A phenylalanine lay among the leucines and alanines of a helical surface on the target, an ArsR family transcriptional regulator from Caulobacteraceae. Around this nonpolar patch stood arginines, lysines and short stretches of loop. All structures and binding effects described here were inferred by computation, not observed.

Target sequence: MRPGGTPSMPQTALKTPNFLAAANTESSIDQKRLVARLGARWFLQGLTLVKTFGGGDILDGLILLAVTDANTRHLNGPDGRYQSSSDIPPNDARRPVSVYVVARELGVSYETARRHVQRLIKAGKIERVEDGVVVPDAVFAEYEIQGLTAKNYSNTRRFLDQLRDVGVI

Starting binder, a 74-residue miniprotein: DDDEINEILDMIMEILKMIAKSTPDDFEEIEKKLEKLKKKYEKFSKKDPFGLLEIIVQKVIALFDIVKEPGKKS

Backbone model:
């Protein structure tokens, strides 16, 4: 069974608040249980992908996802520059992130983040550079070979289609 | 420490699976597992705070609250 969820879109934050707000009919109470079950399934599949991301270790996966997101966040413009045929973000445009920032964004101690980042550096999944850490090109290429981007898209698409089928969106 | 975080995350994944497939017959078991999760996370967070993990735990709790009693305000 292949896990879902990759770092292509930060859908979680948009989904959660807008879930309840987008239910704008009186019958939305009747649909809340179903929507919560669908959300739980989507979230479970996302965590399964994070575990795959981390080589079977979810915390390493979360660290790696946080570094990847920070390295590429400037590429996620709201103007729709990411077309569906674009598979891989530009490799030479990654911005390094400090371990301190990674720790703050995950809400862990610096020491916890440092230990996991060091382990991921040893595993070749993160690279130390002058201004912080980056996920190297070879790791992004491996993600594409494993189909992690496609799996994340399918998980998110399935969830959105299910919401449409029940009339929430 | 690392083993404890991964154990908490494995508990979260199990509970999400149960919520996703739940019927009312399952609610008592889910609630028991949620109580165990909350206690384990509270003990862990006192010595090693993990803000993203806290958000995840709160979302799992909220999802079950909705499934259990969908007519109540969140």
């Amino acid at each position: 069974m292949r896990p879902g969820g990759t770092p292509s879109m930060p859908q979680t934050a948009l989904k959660t608040p807008n879930f309840l707000a987008a239910a704008n009919t009186e019958s939305s109470i009747d649909q809340k249980r179903l929507v919560a079950r669908l959300g739980a399934r989507w979230f479970l599949q996302g965590l399964t992908l994070v575990k795959t991301f981390g080589g079977g270790d979810i915390l390493d996966g979360l660290i790696l996802l946080a570094v990847t997101d920070a390295n590429t966040r400037h590429l996620n413009g709201p103007d729709g520059r990411y077309q569906s045929s674009s598979d891989i973000p530009p490799n030479d445009a990654r911005r390094p992130v400090s371990v301190y920032v990674v720790a703050r964004e995950l809400g862990v101690s610096y020491e916890t983040a440092r230990r996991h980042v060091q382990r991921l550096i040893k595993a070749g999944k993160i690279e130390r550079v002058e201004d912080g850490v980056v996920v190297p090109d070879a790791v992004f290429a491996e993600y594409e070979i494993q189909g992690l981007t496609a799996k994340n898209y399918s998980n998110t698409r399935r969830f959105l289609d299910q919401l449409r089928d029940v009339g929430v969106i | 420490d690392d083993d404890e975080i991964n154990e908490i995350l494995d508990m979260i994944m199990e509970i999400l699976k149960m919520i996703a497939k739940s019927t009312p017959d399952d609610f008592e078991e889910i609630e028991k597992k949620l109580e165990k999760l909350k206690k384990k996370y509270e003990k862990f967070s006192k010595k090693d705070p993990f803000g993203l993990l806290e958000i995840i735990v709160q979302k799992v709790i909220a999802l079950f609250d909705i499934v259990k009693e969908p007519g109540k305000k969140s």

The binder's first helix laid Ile5, Leu9, Met13 and Leu16 along the patch, with Leu16 meeting that phenylalanine, the target's Phe43. The binder's third helix and the loop before it supplied the remaining contacts. Each trial was compared with the baseline, the best design up to that point.

The binder bearing V67W, the first trial, was predicted to engage the target less tightly than the baseline. Val67, in the third helix, had rested on the target's Ala36 while its backbone hydrogen-bonded to Arg33. With tryptophan, no reliable binding arrangement emerged, suggesting too little room for an indole ring.

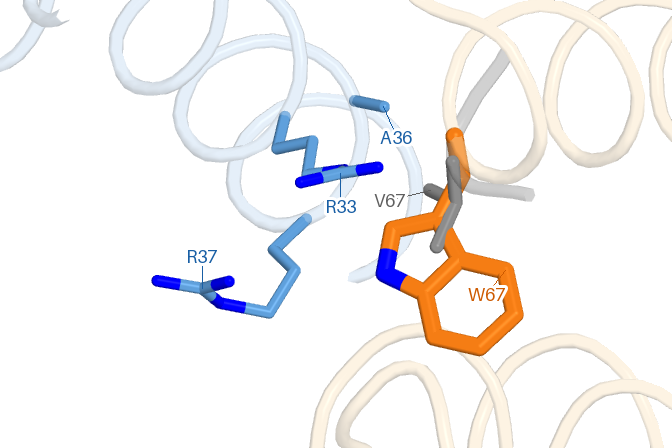
V67W beside the target's Arg33, Ala36 and Arg37, with the old side chain gray, the new one orange and target residues blue. These views use one predicted model apiece and draw its polar contacts as dashes; only those that persist from model to model count as bonds in the text.

The second trial combined I5V, N6T and D10L in the first helix and gave a comparable predicted binder. Val5 kept the isoleucine's contact with the target's Leu59 and also reached Val108. Positions 6 and 10 lay at the fringe of the interface both before and after, which may explain their tolerance. The baseline stood.

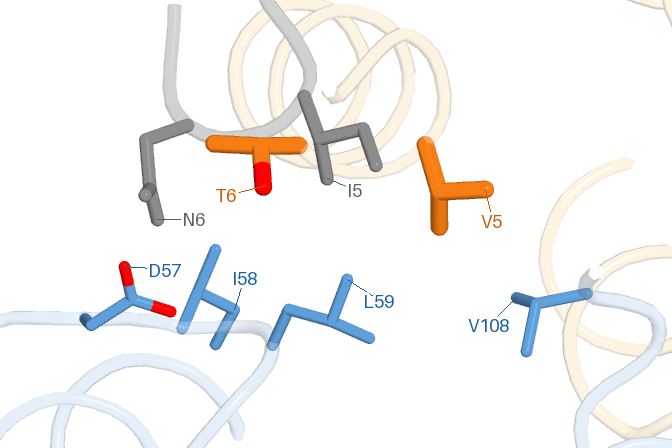
I5V and N6T near the target's Asp57, Ile58, Leu59 and Val108.

Following L16M, the binder was expected to hold the target less tightly. Leu16 had nestled against the target's Ala40, Phe43 and Leu44, whereas the methionine variant could not be placed with confidence. Both side chains are nonpolar, so leucine's branched, less flexible shape probably mattered.

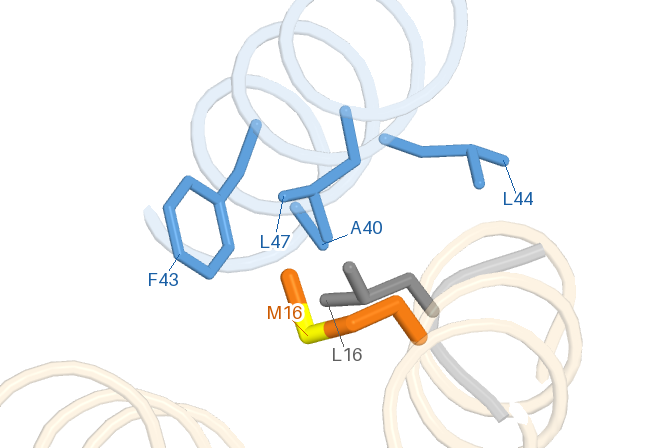
L16M with the target's Ala40, Phe43, Leu44 and Leu47.

The L52V variant was judged better in predicted binding and became the baseline. At this position, early in the third helix, both residues lay against the target's Leu106 and formed a main-chain hydrogen bond with it. These unchanged contacts did not explain the gain.

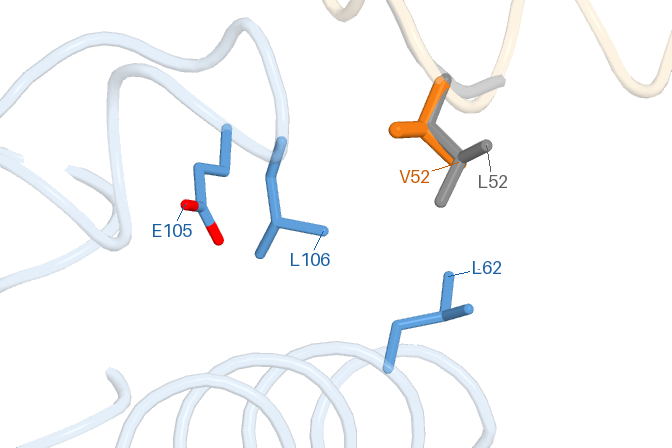
L52V beside the target's Leu62, Glu105 and Leu106.

As for D2E, M13K and F50L together, the binder ended up far worse in predicted binding. Its Asp2 had paired with the target's Arg115 and Arg119 and hydrogen-bonded to His116. Met13 had covered the target's Leu44, Leu47, Thr48 and Ile58, and the loop residue Phe50 had lain on Leu59, Leu106 and Val108. The variant found no dependable fit. A lysine among leucines was a plausible cost, but the changes could not be separated.

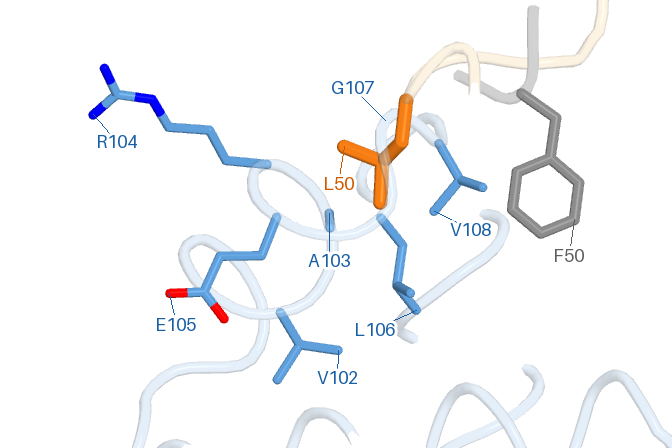
F50L, overlaid on the earlier design's pose, with the target's Val102 through Val108.

The binder bearing L16R was predicted to engage the target far less tightly than the baseline. Leucine's packing on the target's Ala40, Phe43 and Leu44 gave way to an uncertain placement. Arginine probably added the cost of burying a charge to the poor fit suspected for methionine.

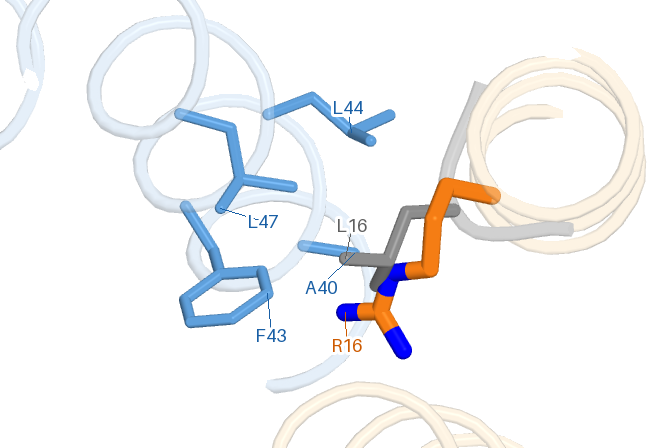
L16R with the target's Ala40, Phe43, Leu44 and Leu47.

With K21E, the prediction was for a comparable binder. Lys21, in the first helix, had had no lasting partner. Glutamate formed a salt bridge with the target's Arg41, while the binder's Phe50 lost touch with Leu106. Exposed ion pairs often yield little because water competes for both charges. The change was not kept.

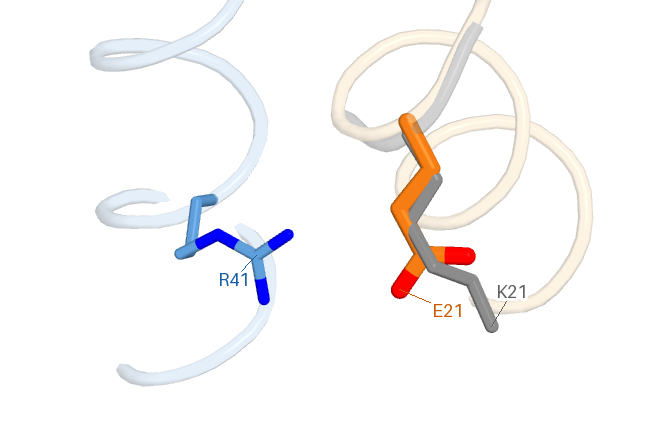
K21E and the target's Arg41.

Following I5S, L9A and A20S, all in the first helix, the binder was expected to hold the target far more tightly, and all three were carried forward. Each position kept its partners on the target: Leu59 for Ser5, Ile58 for Ala9, and Ala40 and Arg41 for Ser20. Elsewhere, the binder's Asn6 settled against the target's Asp57, Asp48 hydrogen-bonded to Thr112, and Phe50 reached Leu62, although Asp2 lost its bond to His116. Smaller side chains at 5 and 9 may have let the helix sit closer, but no single change could be credited.

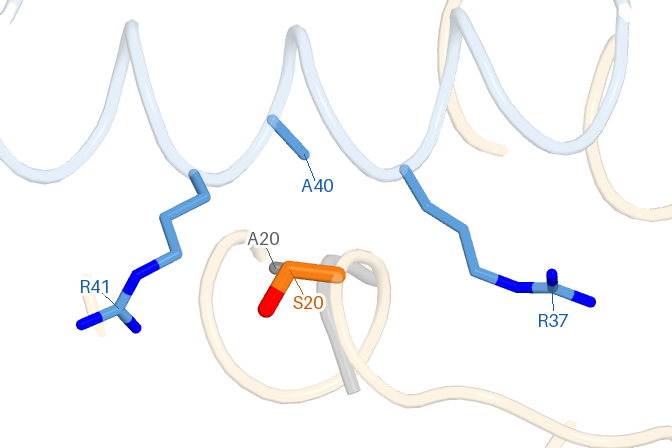
A20S beside the target's Arg37, Ala40 and Arg41.

The N6Y variant was judged far worse in predicted binding. In the new baseline, Asn6 had hydrogen-bonded to the target's Asp57 and to the backbone of Ile58. The tyrosine variant had no trustworthy position on the target. A bulky ring presumably could not reproduce the close bonds of a small amide.

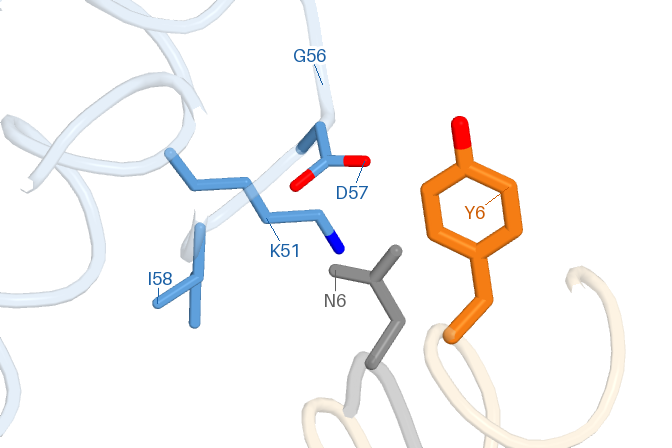
N6Y near the target's Lys51, Gly56, Asp57 and Ile58.

As for L16R, tried again on this baseline, predicted binding ended up far worse. Leu16 had still been seated on the target's Ala40, Phe43 and Leu44, and arginine again left the arrangement unresolved. Gains elsewhere apparently could not pay for a charge in this nonpolar spot.

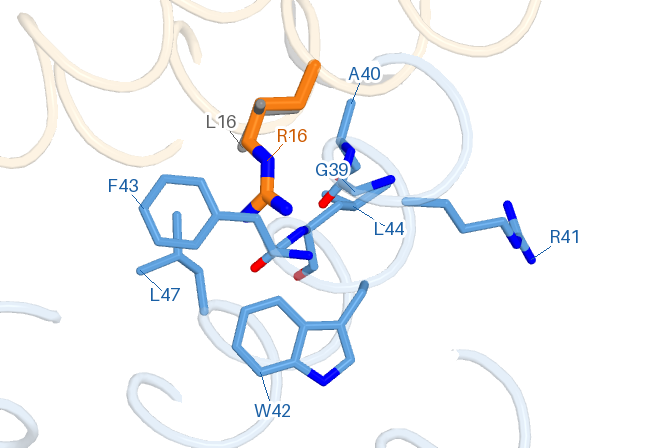
L16R, overlaid on the earlier design's pose, with the target's Gly39 through Leu44 and Leu47.

The binder bearing V67A was predicted to engage the target less tightly than the baseline. Alanine preserved the backbone bond to the target's Arg33 but no longer reached Ala36, and the binder's Leu63 lost that contact too. Taken with the tryptophan result, this suggested a space suited to a mid-sized side chain.

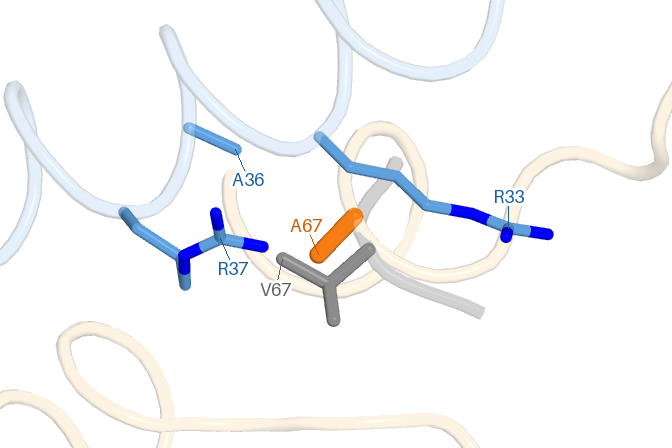
V67A beside the target's Arg33, Ala36 and Arg37.

Combining N6T, S20A and D48Y gave a far weaker predicted binder, with no credible model of the complex. Asn6 had bonded to the target's Asp57 and Ile58, and Ser20 had rested on Ala40 and Arg41. Asp48, in the binder's loop, had hydrogen-bonded to the target's Thr112 and paired with Arg115. Threonine at 6 had been tolerated in the second trial, but before Asn6 acquired its bonds. Their loss may have mattered here, though no change was isolated.

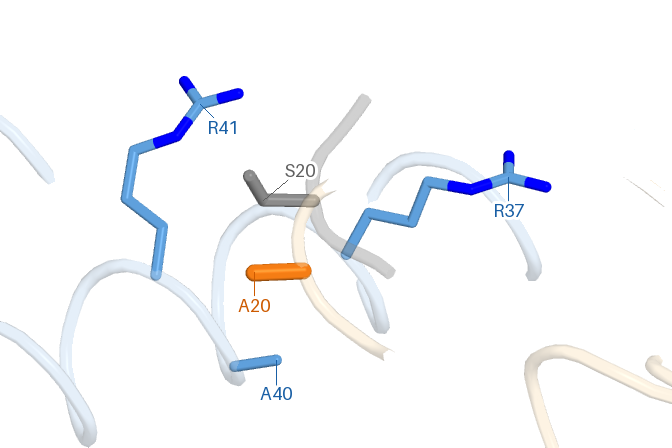
S20A beside the target's Arg37, Ala40 and Arg41.

Following S5I, M13Y and P70G, the binder was expected to hold the target far less tightly. Ser5 had touched the target's Leu59, Met13 had lain across Leu44 and Leu47, and Pro70, in the binder's tail, had only grazed Ile29 and Arg33. The variant could not be positioned reliably. Added bulk along the first helix may have crowded the interface, but the cause could not be assigned.

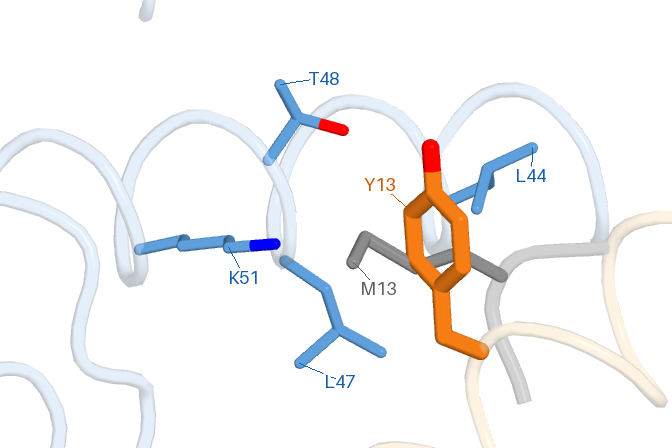
M13Y with the target's Leu44, Leu47, Thr48 and Lys51.

The D48Q variant was judged better in predicted binding and became the baseline. Glutamine gave up the aspartate's hydrogen bond to the target's Thr112 and its salt bridge with Arg115, merely brushing Thr112. Meanwhile the binder's Asp2 regained His116, Phe50 formed a main-chain bond with Gly107, and Val52 reached Leu62, while Ser5 left Leu59. Releasing the loop from its polar tether perhaps let its neighbors seat better.

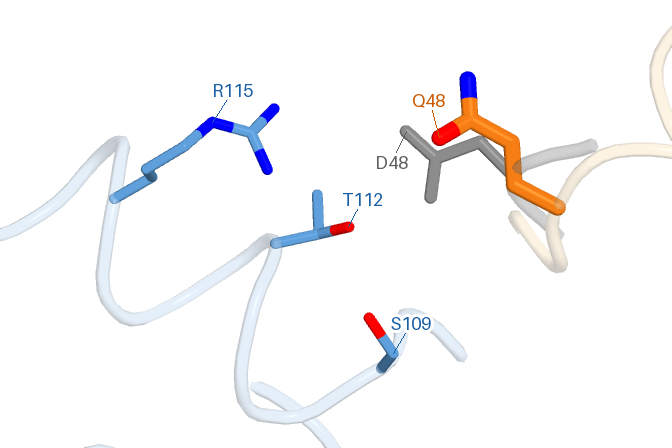
D48Q near the target's Ser109, Thr112 and Arg115.

As for F50R, the binder ended up far worse in predicted binding. Phe50 had covered the target's Leu59, Leu62 and Val108, with its backbone bonded to Gly107. Arginine only skimmed the target's Arg104, and the whole binder shifted. Its Pro49 met Arg104 and Val52 bonded to the backbone of Glu105, while Asp2 lost His116 and Arg119. The charged group was probably unsuited to the nonpolar hollow that the ring had filled.

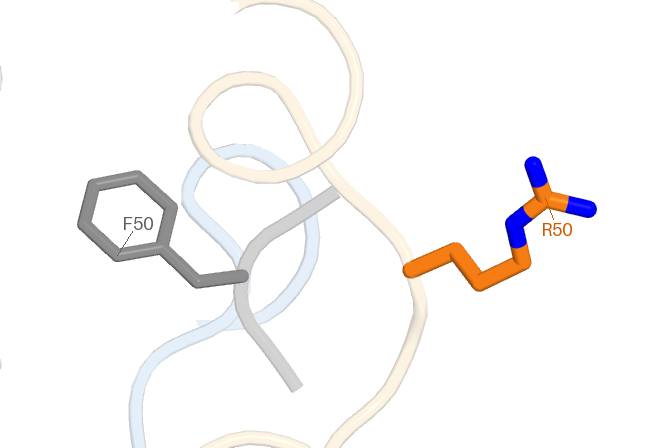
F50R, with the old binder overlaid on the new pose and no target residue near enough to draw.

The best design overall carried I5S, L9A, A20S, D48Q and L52V. It was predicted to bind far better than the starting binder, with a confidently modelled interface.

Final sequence: DDDESNEIADMIMEILKMISKSTPDDFEEIEKKLEKLKKKYEKFSKKQPFGVLEIIVQKVIALFDIVKEPGKKS

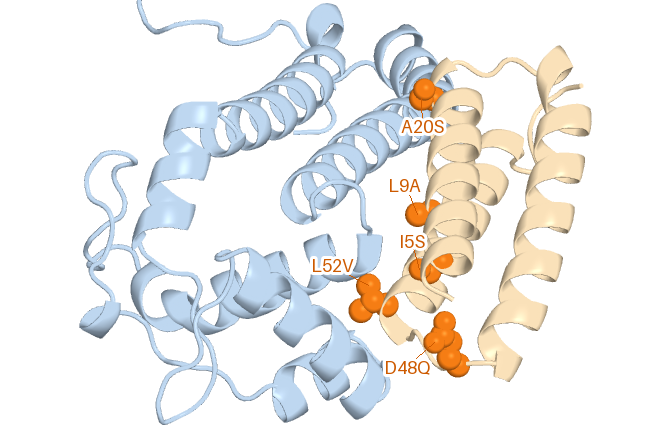
The final complex, with the target pale blue, the binder pale orange and side chains that differ from the start as orange spheres.

Taken together, the predictions favored nonpolar side chains of well-matched size at the core. These were leucine at binder position 16 against the target's Phe43, phenylalanine at 50 over Leu59, Leu62 and Val108, and valines at 52 and 67 against Leu106 and Ala36. Met13 also belonged to this core, though it was never changed alone. Around it they favored a small amide at 6 beside the target's Asp57, neutral glutamine over aspartate at 48 and, as a set, small residues at 5, 9 and 20. The final model also relied on Asp2 facing the target's Arg115 and Arg119, and on main-chain bonds from binder residues 50 to 52 to Leu106 and Gly107. The predictions disfavored arginine at 16 or 50, methionine at 16, large rings at 6 or 67 and alanine at 67, and they gave no clear reward for an extra salt bridge at the rim.